A broad, chemically mixed surface is the challenge here: aromatic rings and methionines invite nonpolar packing, but they lie among charged side chains and backbone groups that need polar partners or water. The target is a bacterial GCN5-related N-acetyltransferase, and the binder is a helical miniprotein of 81 residues.

Target sequence: MILETERLFLREMTPEDADALALVLSDPESMKFYPHPFSREEVENWIKWNQGNYEKYGFGLWAVCLKESGEMIGDCGITMQQVENDFFPEIGYHLRKEFRGEGYATEAAKACAEFAKTRGMKKIISYMKSDNLPSRHVAERNGMKFAKAFTKTVMGKVVEDEVLYMKDL

Starting binder: MSQAEMELLYLVNVADQLYPLMTEDEQREFAEILREYRDARRAGDLDEADLAFRNGRLRSIIASVFERNPGLDPSFISRRR

Modelled complex:
Amino acid sequence: MILETERLFLREMTPEDADALALVLSDPESMKFYPHPFSREEVENWIKWNQGNYEKYGFGLWAVCLKESGEMIGDCGITMQQVENDFFPEIGYHLRKEFRGEGYATEAAKACAEFAKTRGMKKIISYMKSDNLPSRHVAERNGMKFAKAFTKTVMGKVVEDEVLYMKDL
Amino acid sequence: MSQAEMELLYLVNVADQLYPLMTEDEQREFAEILREYRDARRAGDLDEADLAFRNGRLRSIIASVFERNPGLDPSFISRRR
Repeated sequence: MILETERLFLREMTPEDADALALVLSDPESMKFYPHPFSREEVENWIKWNQGNYEKYGFGLWAVCLKESGEMIGDCGITMQQVENDFFPEIGYHLRKEFRGEGYATEAAKACAEFAKTRGMKKIISYMKSDNLPSRHVAERNGMKFAKAFTKTVMGKVVEDEVLYMKDL
Repeated sequence: MSQAEMELLYLVNVADQLYPLMTEDEQREFAEILREYRDARRAGDLDEADLAFRNGRLRSIIASVFERNPGLDPSFISRRR
């Protein structure tokens, strides 16, 4: 167990989590803002990638589990993102659709923000397509403020129609 | 955490995803950079100049991989999109 909230605990992913993660990462509706839903191989690689991040840095995206049942309902955690010439931690999450609307995403994201603060991070961000209103609402509920419309660049490749939310920690 | 350290963590994430496309020399250099960072972090001895130098080494590896692979789309790196 890495983080604990009122209703949730966050733990490191294991290979046994592939089935539960596929319920969100391989679901076309849940992944509609992504180029495609994850294949089984991509889910397994996601787990391995996060396991590597825990070892290298002490953070990544964690399994989000209900305290009451131990059931994994998605993932949430921290990655580093480039915005123009600066770098910021981003809080990201993916919840199974059955568990949306209960405040779980906000609860997990708040715990991750507190973790970021203890690691000496001064700001956190979220970015999403401008029409992704549910994600914008989660950012706002997390106390983040709209900063700007921006074009994200990843190694010289432009991604359009993004909005940036930011919060001081 | 400094901008140099946050950049390093970002570049390592990028490099990790490109690892299968690296040469053996690039893979060895990447592994050495990770070991240096981990040792310095564990020792509580993160020097800004050392971090900046490691970032330059990482950028060089990443640039070489993209140069050899001009069709590669880097936008997947931060969100698996």

All structures here are computed, so every effect on binding is a prediction rather than a measurement. Each variant is made from, and compared with, the template, meaning the best design so far.

## Variant 1: Position 17

Problem: Binder Gln17, in helix 1, has no steady contact with the target. What does Q17R do?

Solution: Predicted binding is improved, and Q17R joins the template. Arg17 makes no steady contact either, and binder Val12 loses its packing on target Tyr57, so the contacts do not explain the gain.

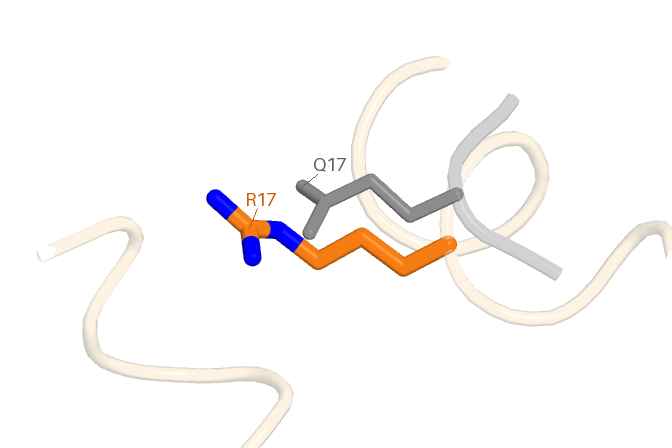
Q17R has no target residue near enough to draw; close-ups show old side chains in gray, new ones in orange and target residues in blue. These views use one predicted model apiece and draw its polar contacts as dashes; the text counts only contacts that most of the models share.

## Variant 2: Position 80

Problem: Arg80, in the binder's tail, packs against target Trp46 and Thr79. How does R80Y fare?

Solution: Predicted binding is greatly reduced, and no reliable binding arrangement emerges. A rigid ring may not fit where a flexible arginine does. The template stands.

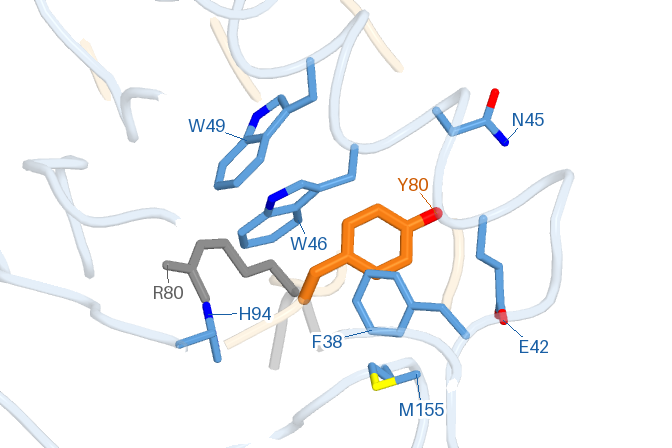
R80Y is shown with target residues including Phe38, Glu42, Trp46 and Trp49.

## Variant 3: Positions 18, 59 and 81

Problem: In the binder, Leu18 (helix 1) has no steady target contact, Arg59 (helix 3) grazes target Met155, and the terminal Arg81 rests on target Tyr34. What follows from L18A+R59I+R81H?

Solution: The model cannot place this variant with confidence, and predicted binding is sharply reduced. No single change can be blamed, and none is kept.

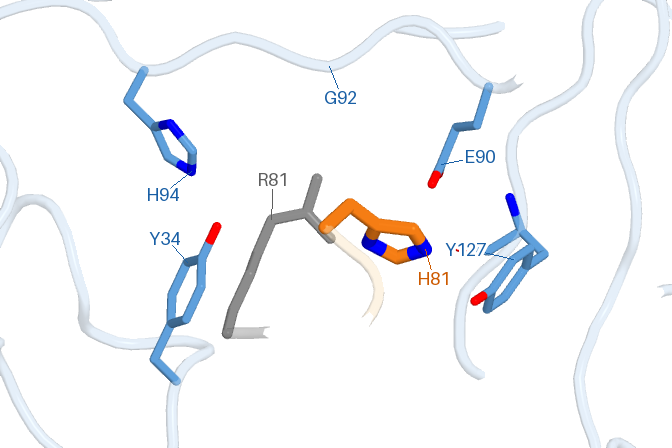
R81H is overlaid on the template's pose near target Tyr34, Glu90 and Tyr127.

## Variant 4: Position 7

Problem: Glu7, in binder helix 1, lies against target Phe87. What is the effect of E7L?

Solution: Predicted binding is greatly reduced, with no dependable pose, so Glu7 stays. Leucine looks like a natural partner for a phenyl ring, and the contacts do not explain the loss. Perhaps this position needs a polar tip facing water.

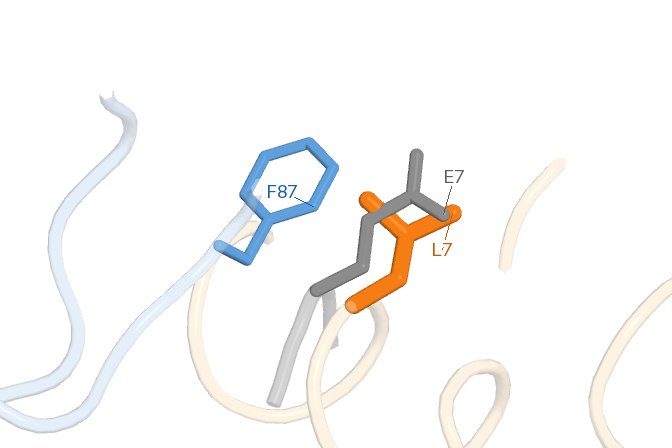
E7L is shown beside target Phe87.

## Variant 5: Position 3

Problem: Gln3, early in binder helix 1, hydrogen-bonds to the backbone of target Phe87. What happens with Q3I?

Solution: The change leaves predicted binding much reduced and the pose uncertain. Isoleucine's side chain cannot hydrogen-bond, which probably removes an anchor for the helix. Gln3 stays.

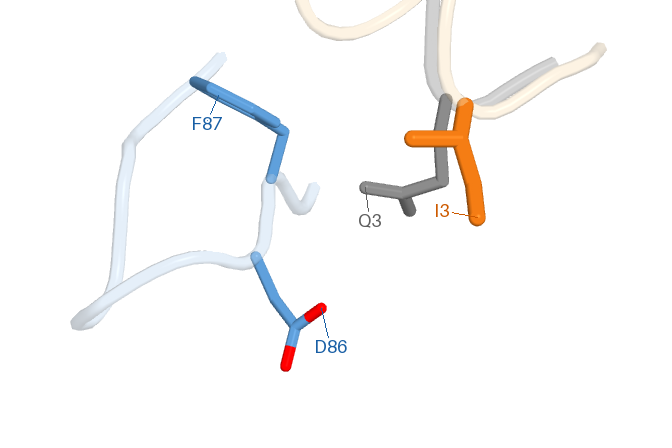
Q3I is shown with target Asp86 and Phe87.

## Variant 6: Positions 13, 75 and 78

Problem: Binder Asn13, in helix 1, hydrogen-bonds to target Trp49 and Tyr57 and packs on the former. In binder helix 4, Ser75 brushes target Val159, while Ser78 meets target Lys152 and hydrogen-bonds through its backbone to target Tyr127. How does N13M+S75R+S78T compare?

Solution: Predicted binding is essentially unchanged, and the template stands. Met13 packs against target Trp49, Tyr57, Thr79 and Met80, with a backbone hydrogen bond to Trp49. Arg75 reaches target Pro35 and Val159, and Thr78 touches target Lys152 and Val154. The added packing may merely offset the lost hydrogen bonds.

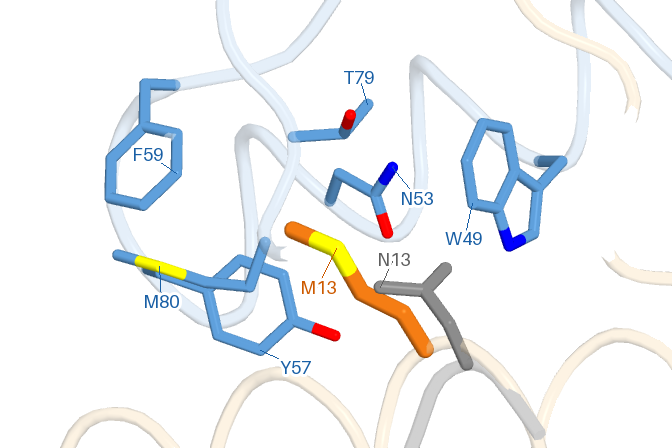
N13M is shown with target residues including Trp49, Tyr57 and Met80.

## Variant 7: Position 10

Problem: Tyr10, in binder helix 1, spans target Met80, Gln81, Gln82 and Phe87. What does Y10L do?

Solution: Predicted binding is reduced, so Tyr10 stays. Leu10 reaches only Phe87, and the pose shifts. Binder Glu5 gains a salt bridge to target Arg119, but binder Gln3 loses its hydrogen bond and binder Met6 leaves target Met80 and Phe87. Leucine seems too small to hold the helix in place.

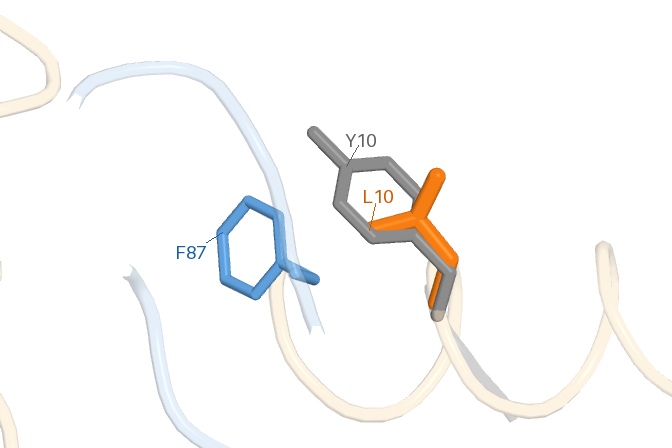
Y10L is shown beside target Phe87, with the old binder overlaid on the new pose.

## Variant 8: Positions 9, 16 and 59

Problem: In binder helix 1, Leu9 nestles against target Tyr57, Phe59 and Met80, and Asp16 forms a salt bridge with target Lys56. Binder Arg59 grazes target Met155. What comes of L9R+D16I+R59F?

Solution: Predicted binding is greatly reduced, no trustworthy pose is found, and the variant is dropped. A charge in a nonpolar patch and a lost salt bridge are both plausible causes, but their effects cannot be separated.

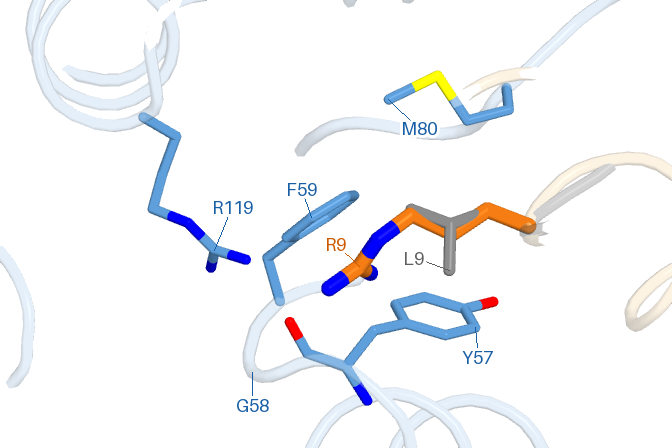
L9R is overlaid on the template's pose near target Tyr57, Phe59, Met80 and Arg119.

## Variant 9: Positions 9, 59 and 70

Problem: Binder Leu9 sits on target Tyr57, Phe59 and Met80. Binder Arg59 and the loop residue Pro70 lightly touch target Met155 and Lys157, respectively. How does L9E+R59I+P70F fare?

Solution: The pose is unresolved and predicted binding is much reduced, so the template stands. Both charges tried at position 9 accompany large losses, suggesting a need for a nonpolar residue. However, both variants also replace Arg59, which could matter as well.

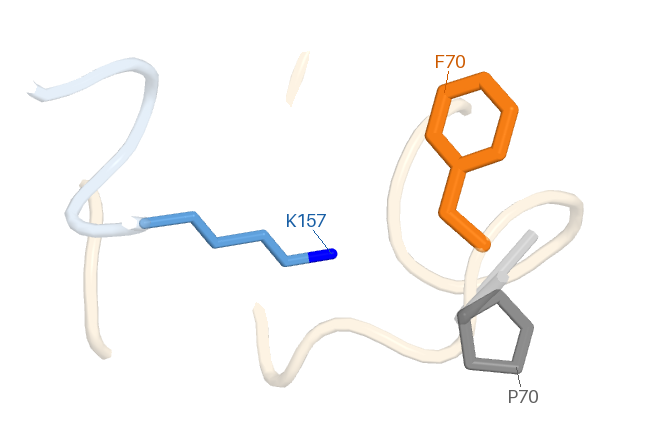
P70F is overlaid on the template's pose beside target Lys157.

## Variant 10: Position 3

Problem: Binder Gln3 hydrogen-bonds to the backbone of target Phe87. What does the small side chain of Q3A do?

Solution: As with isoleucine, predicted binding is greatly reduced and no convincing pose appears. Alanine is unlikely to crowd anything, so the missing hydrogen bond is the likelier shared cause. Gln3 stays.

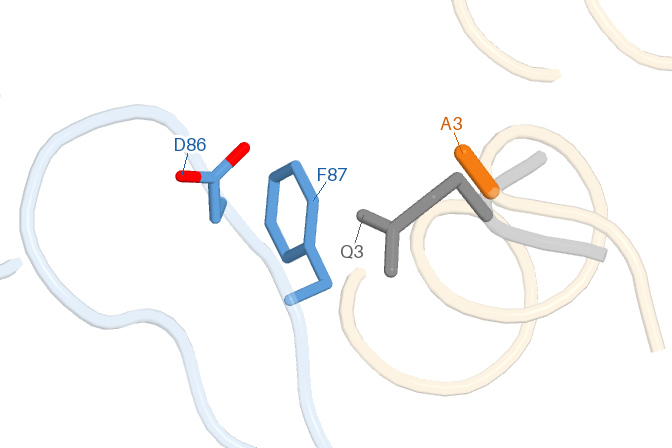
Q3A is shown with target Asp86 and Phe87.

## Variant 11: Position 10

Problem: Binder Tyr10 covers target Met80, Gln81, Gln82 and Phe87. What is the effect of Y10W?

Solution: With tryptophan, predicted binding is sharply reduced and the binder has no reliable placement. Since both a smaller and a larger side chain do worse, the site appears to suit tyrosine's particular shape. Tyr10 stays.

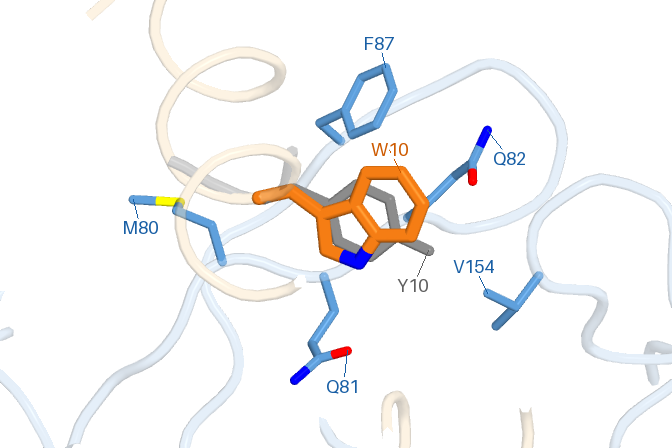
Y10W is shown with target Met80, Gln81, Gln82, Phe87 and Val154.

## Variant 12: Positions 7, 41 and 80

Problem: Binder Glu7 touches target Phe87, and binder Arg80 touches target Trp46 and Thr79. Arg41, in binder helix 2, hydrogen-bonds to the backbone of target Lys56 and packs on target Tyr57, close to the like charge of target Arg119. What follows from E7M+R41L+R80Y?

Solution: Predicted binding is greatly reduced, without a credible pose, and nothing is kept. R80Y causes a large loss by itself, so this reveals little about the other changes.

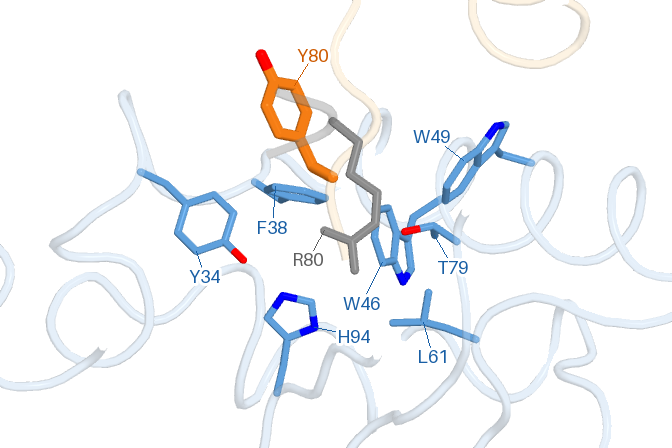
R80Y is overlaid on the template's pose near target Tyr34, Trp46, Trp49 and Thr79.

## Variant 13: Positions 75, 76 and 80

Problem: In binder helix 4, Ser75 brushes target Val159 and Phe76 has no steady target contact. Binder Arg80 lies on target Trp46 and Thr79. How does S75R+F76M+R80P compare?

Solution: Predicted binding is improved, and all three changes enter the template. Arg75 packs on target Val159 and forms a salt bridge with target Glu160. Met76 meets target Pro35 and His36, and Pro80 rests on target Tyr34. Longer reach at position 75 and a stiffer tail may help, although no change is tested alone.

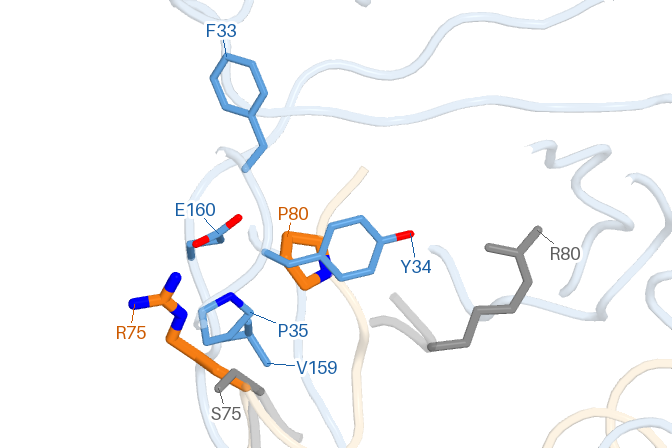
R80P and S75R are shown near target Tyr34, Pro35, Val159 and Glu160, with the old binder overlaid on the new pose.

## Variant 14: Positions 3, 7 and 75

Problem: Binder Gln3 hydrogen-bonds to the backbone of target Phe87, and binder Glu7 packs on that residue. Binder Arg75 touches target Val159 and pairs with target Glu160. What does Q3L+E7W+R75K do?

Solution: Predicted binding is much reduced and the pose is unreliable, so the template stands. Earlier single changes suggest that making position 3 or 7 nonpolar could account for this, leaving lysine's effect unknown.

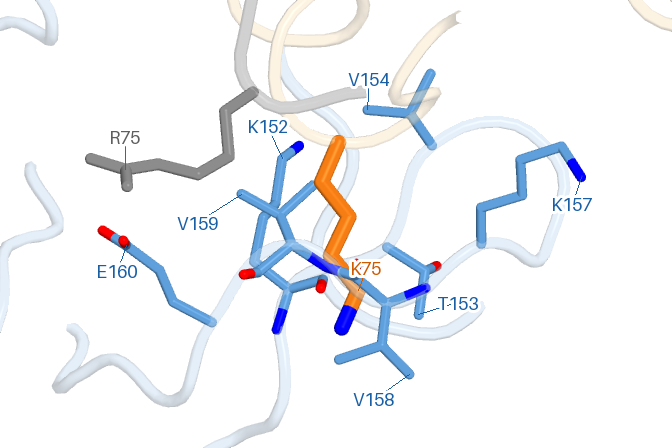
R75K is overlaid on the template's pose near target Lys157, Val159 and Glu160.

## Variant 15: Positions 34, 38 and 81

Problem: In binder helix 2, Leu34 packs on target Lys56, and Arg38 skims target Glu55 and Lys56. Binder Arg81 now forms a salt bridge with target Glu90 and touches target Tyr127 and Met128. What comes of L34E+R38L+R81H?

Solution: Predicted binding is greatly improved, and this variant becomes the template. Glu34 forms a salt bridge with target Lys56, as binder Asp16 loses its own, and hydrogen-bonds to target Tyr57. Leu38 packs on both target residues, and binder Tyr37 gains contact with Tyr57. His81 hydrogen-bonds to target Tyr34 and packs against it and target Gly92.

Helix 2 now seems better matched to the lysine's charge and the tyrosine's ring, though no change earns the credit alone. R81H also appears in variant 3, with the opposite outcome, so its companions or the template evidently matter.

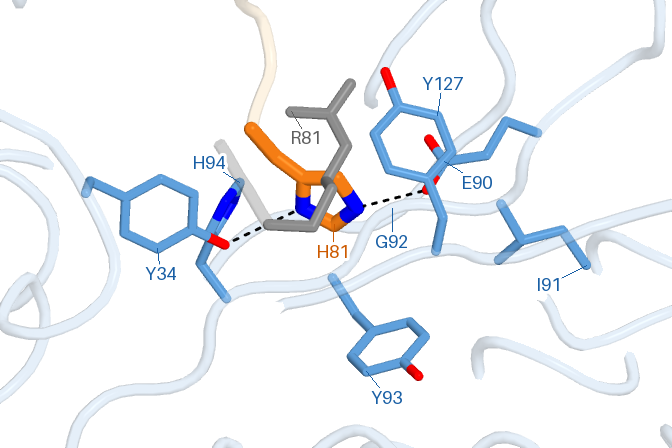
R81H is shown near target Tyr34, Glu90, Gly92 and Tyr127, with the old binder overlaid on the new pose.

## What the target wants

The best design is variant 15, which carries Q17R+L34E+R38L+S75R+F76M+R80P+R81H. Its modelled interface is confident, and its predicted binding is greatly improved over the start.

Final binder: MSQAEMELLYLVNVADRLYPLMTEDEQREFAEIEREYLDARRAGDLDEADLAFRNGRLRSIIASVFERNPGLDPRMISRPH

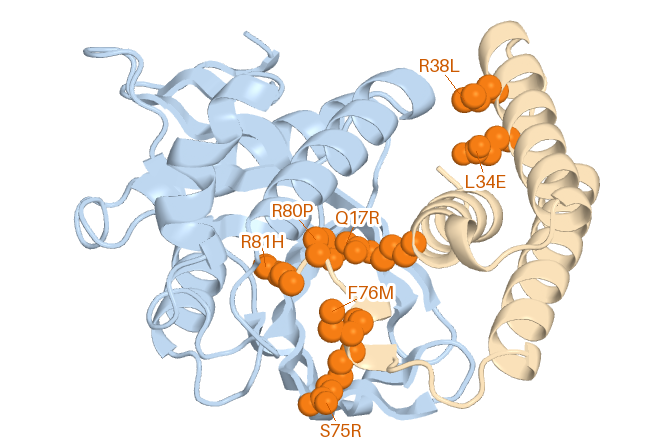
The final complex shows the target in pale blue, the binder in pale orange and the changed side chains as orange spheres.

Around target Met80 and Phe87, the predictions favor a binder with hydrogen-bonding Gln3, polar Glu7 and closely fitting Tyr10, supported by nonpolar Met6 and Leu9. At target Lys56 and Tyr57, they favor acidic Glu34 beside nonpolar Leu38, with binder Tyr37 and Arg41 also touching the ring. Arg17 is favored without a clear structural reason.

Further along the binder, Ile62 and Phe66 offer nonpolar cover to target Met155. Long Arg75 reaches target Pro35 and Val159, flexible Met76 meets target His36, compact Pro80 now rests on target Trp46, and His81 hydrogen-bonds to target Tyr34. The changes here and in helix 2 are supported only as groups.

The predictions argue against nonpolar replacements at binder positions 3 and 7, leucine or tryptophan at 10, tyrosine at 80 and, less certainly, a charge at 9.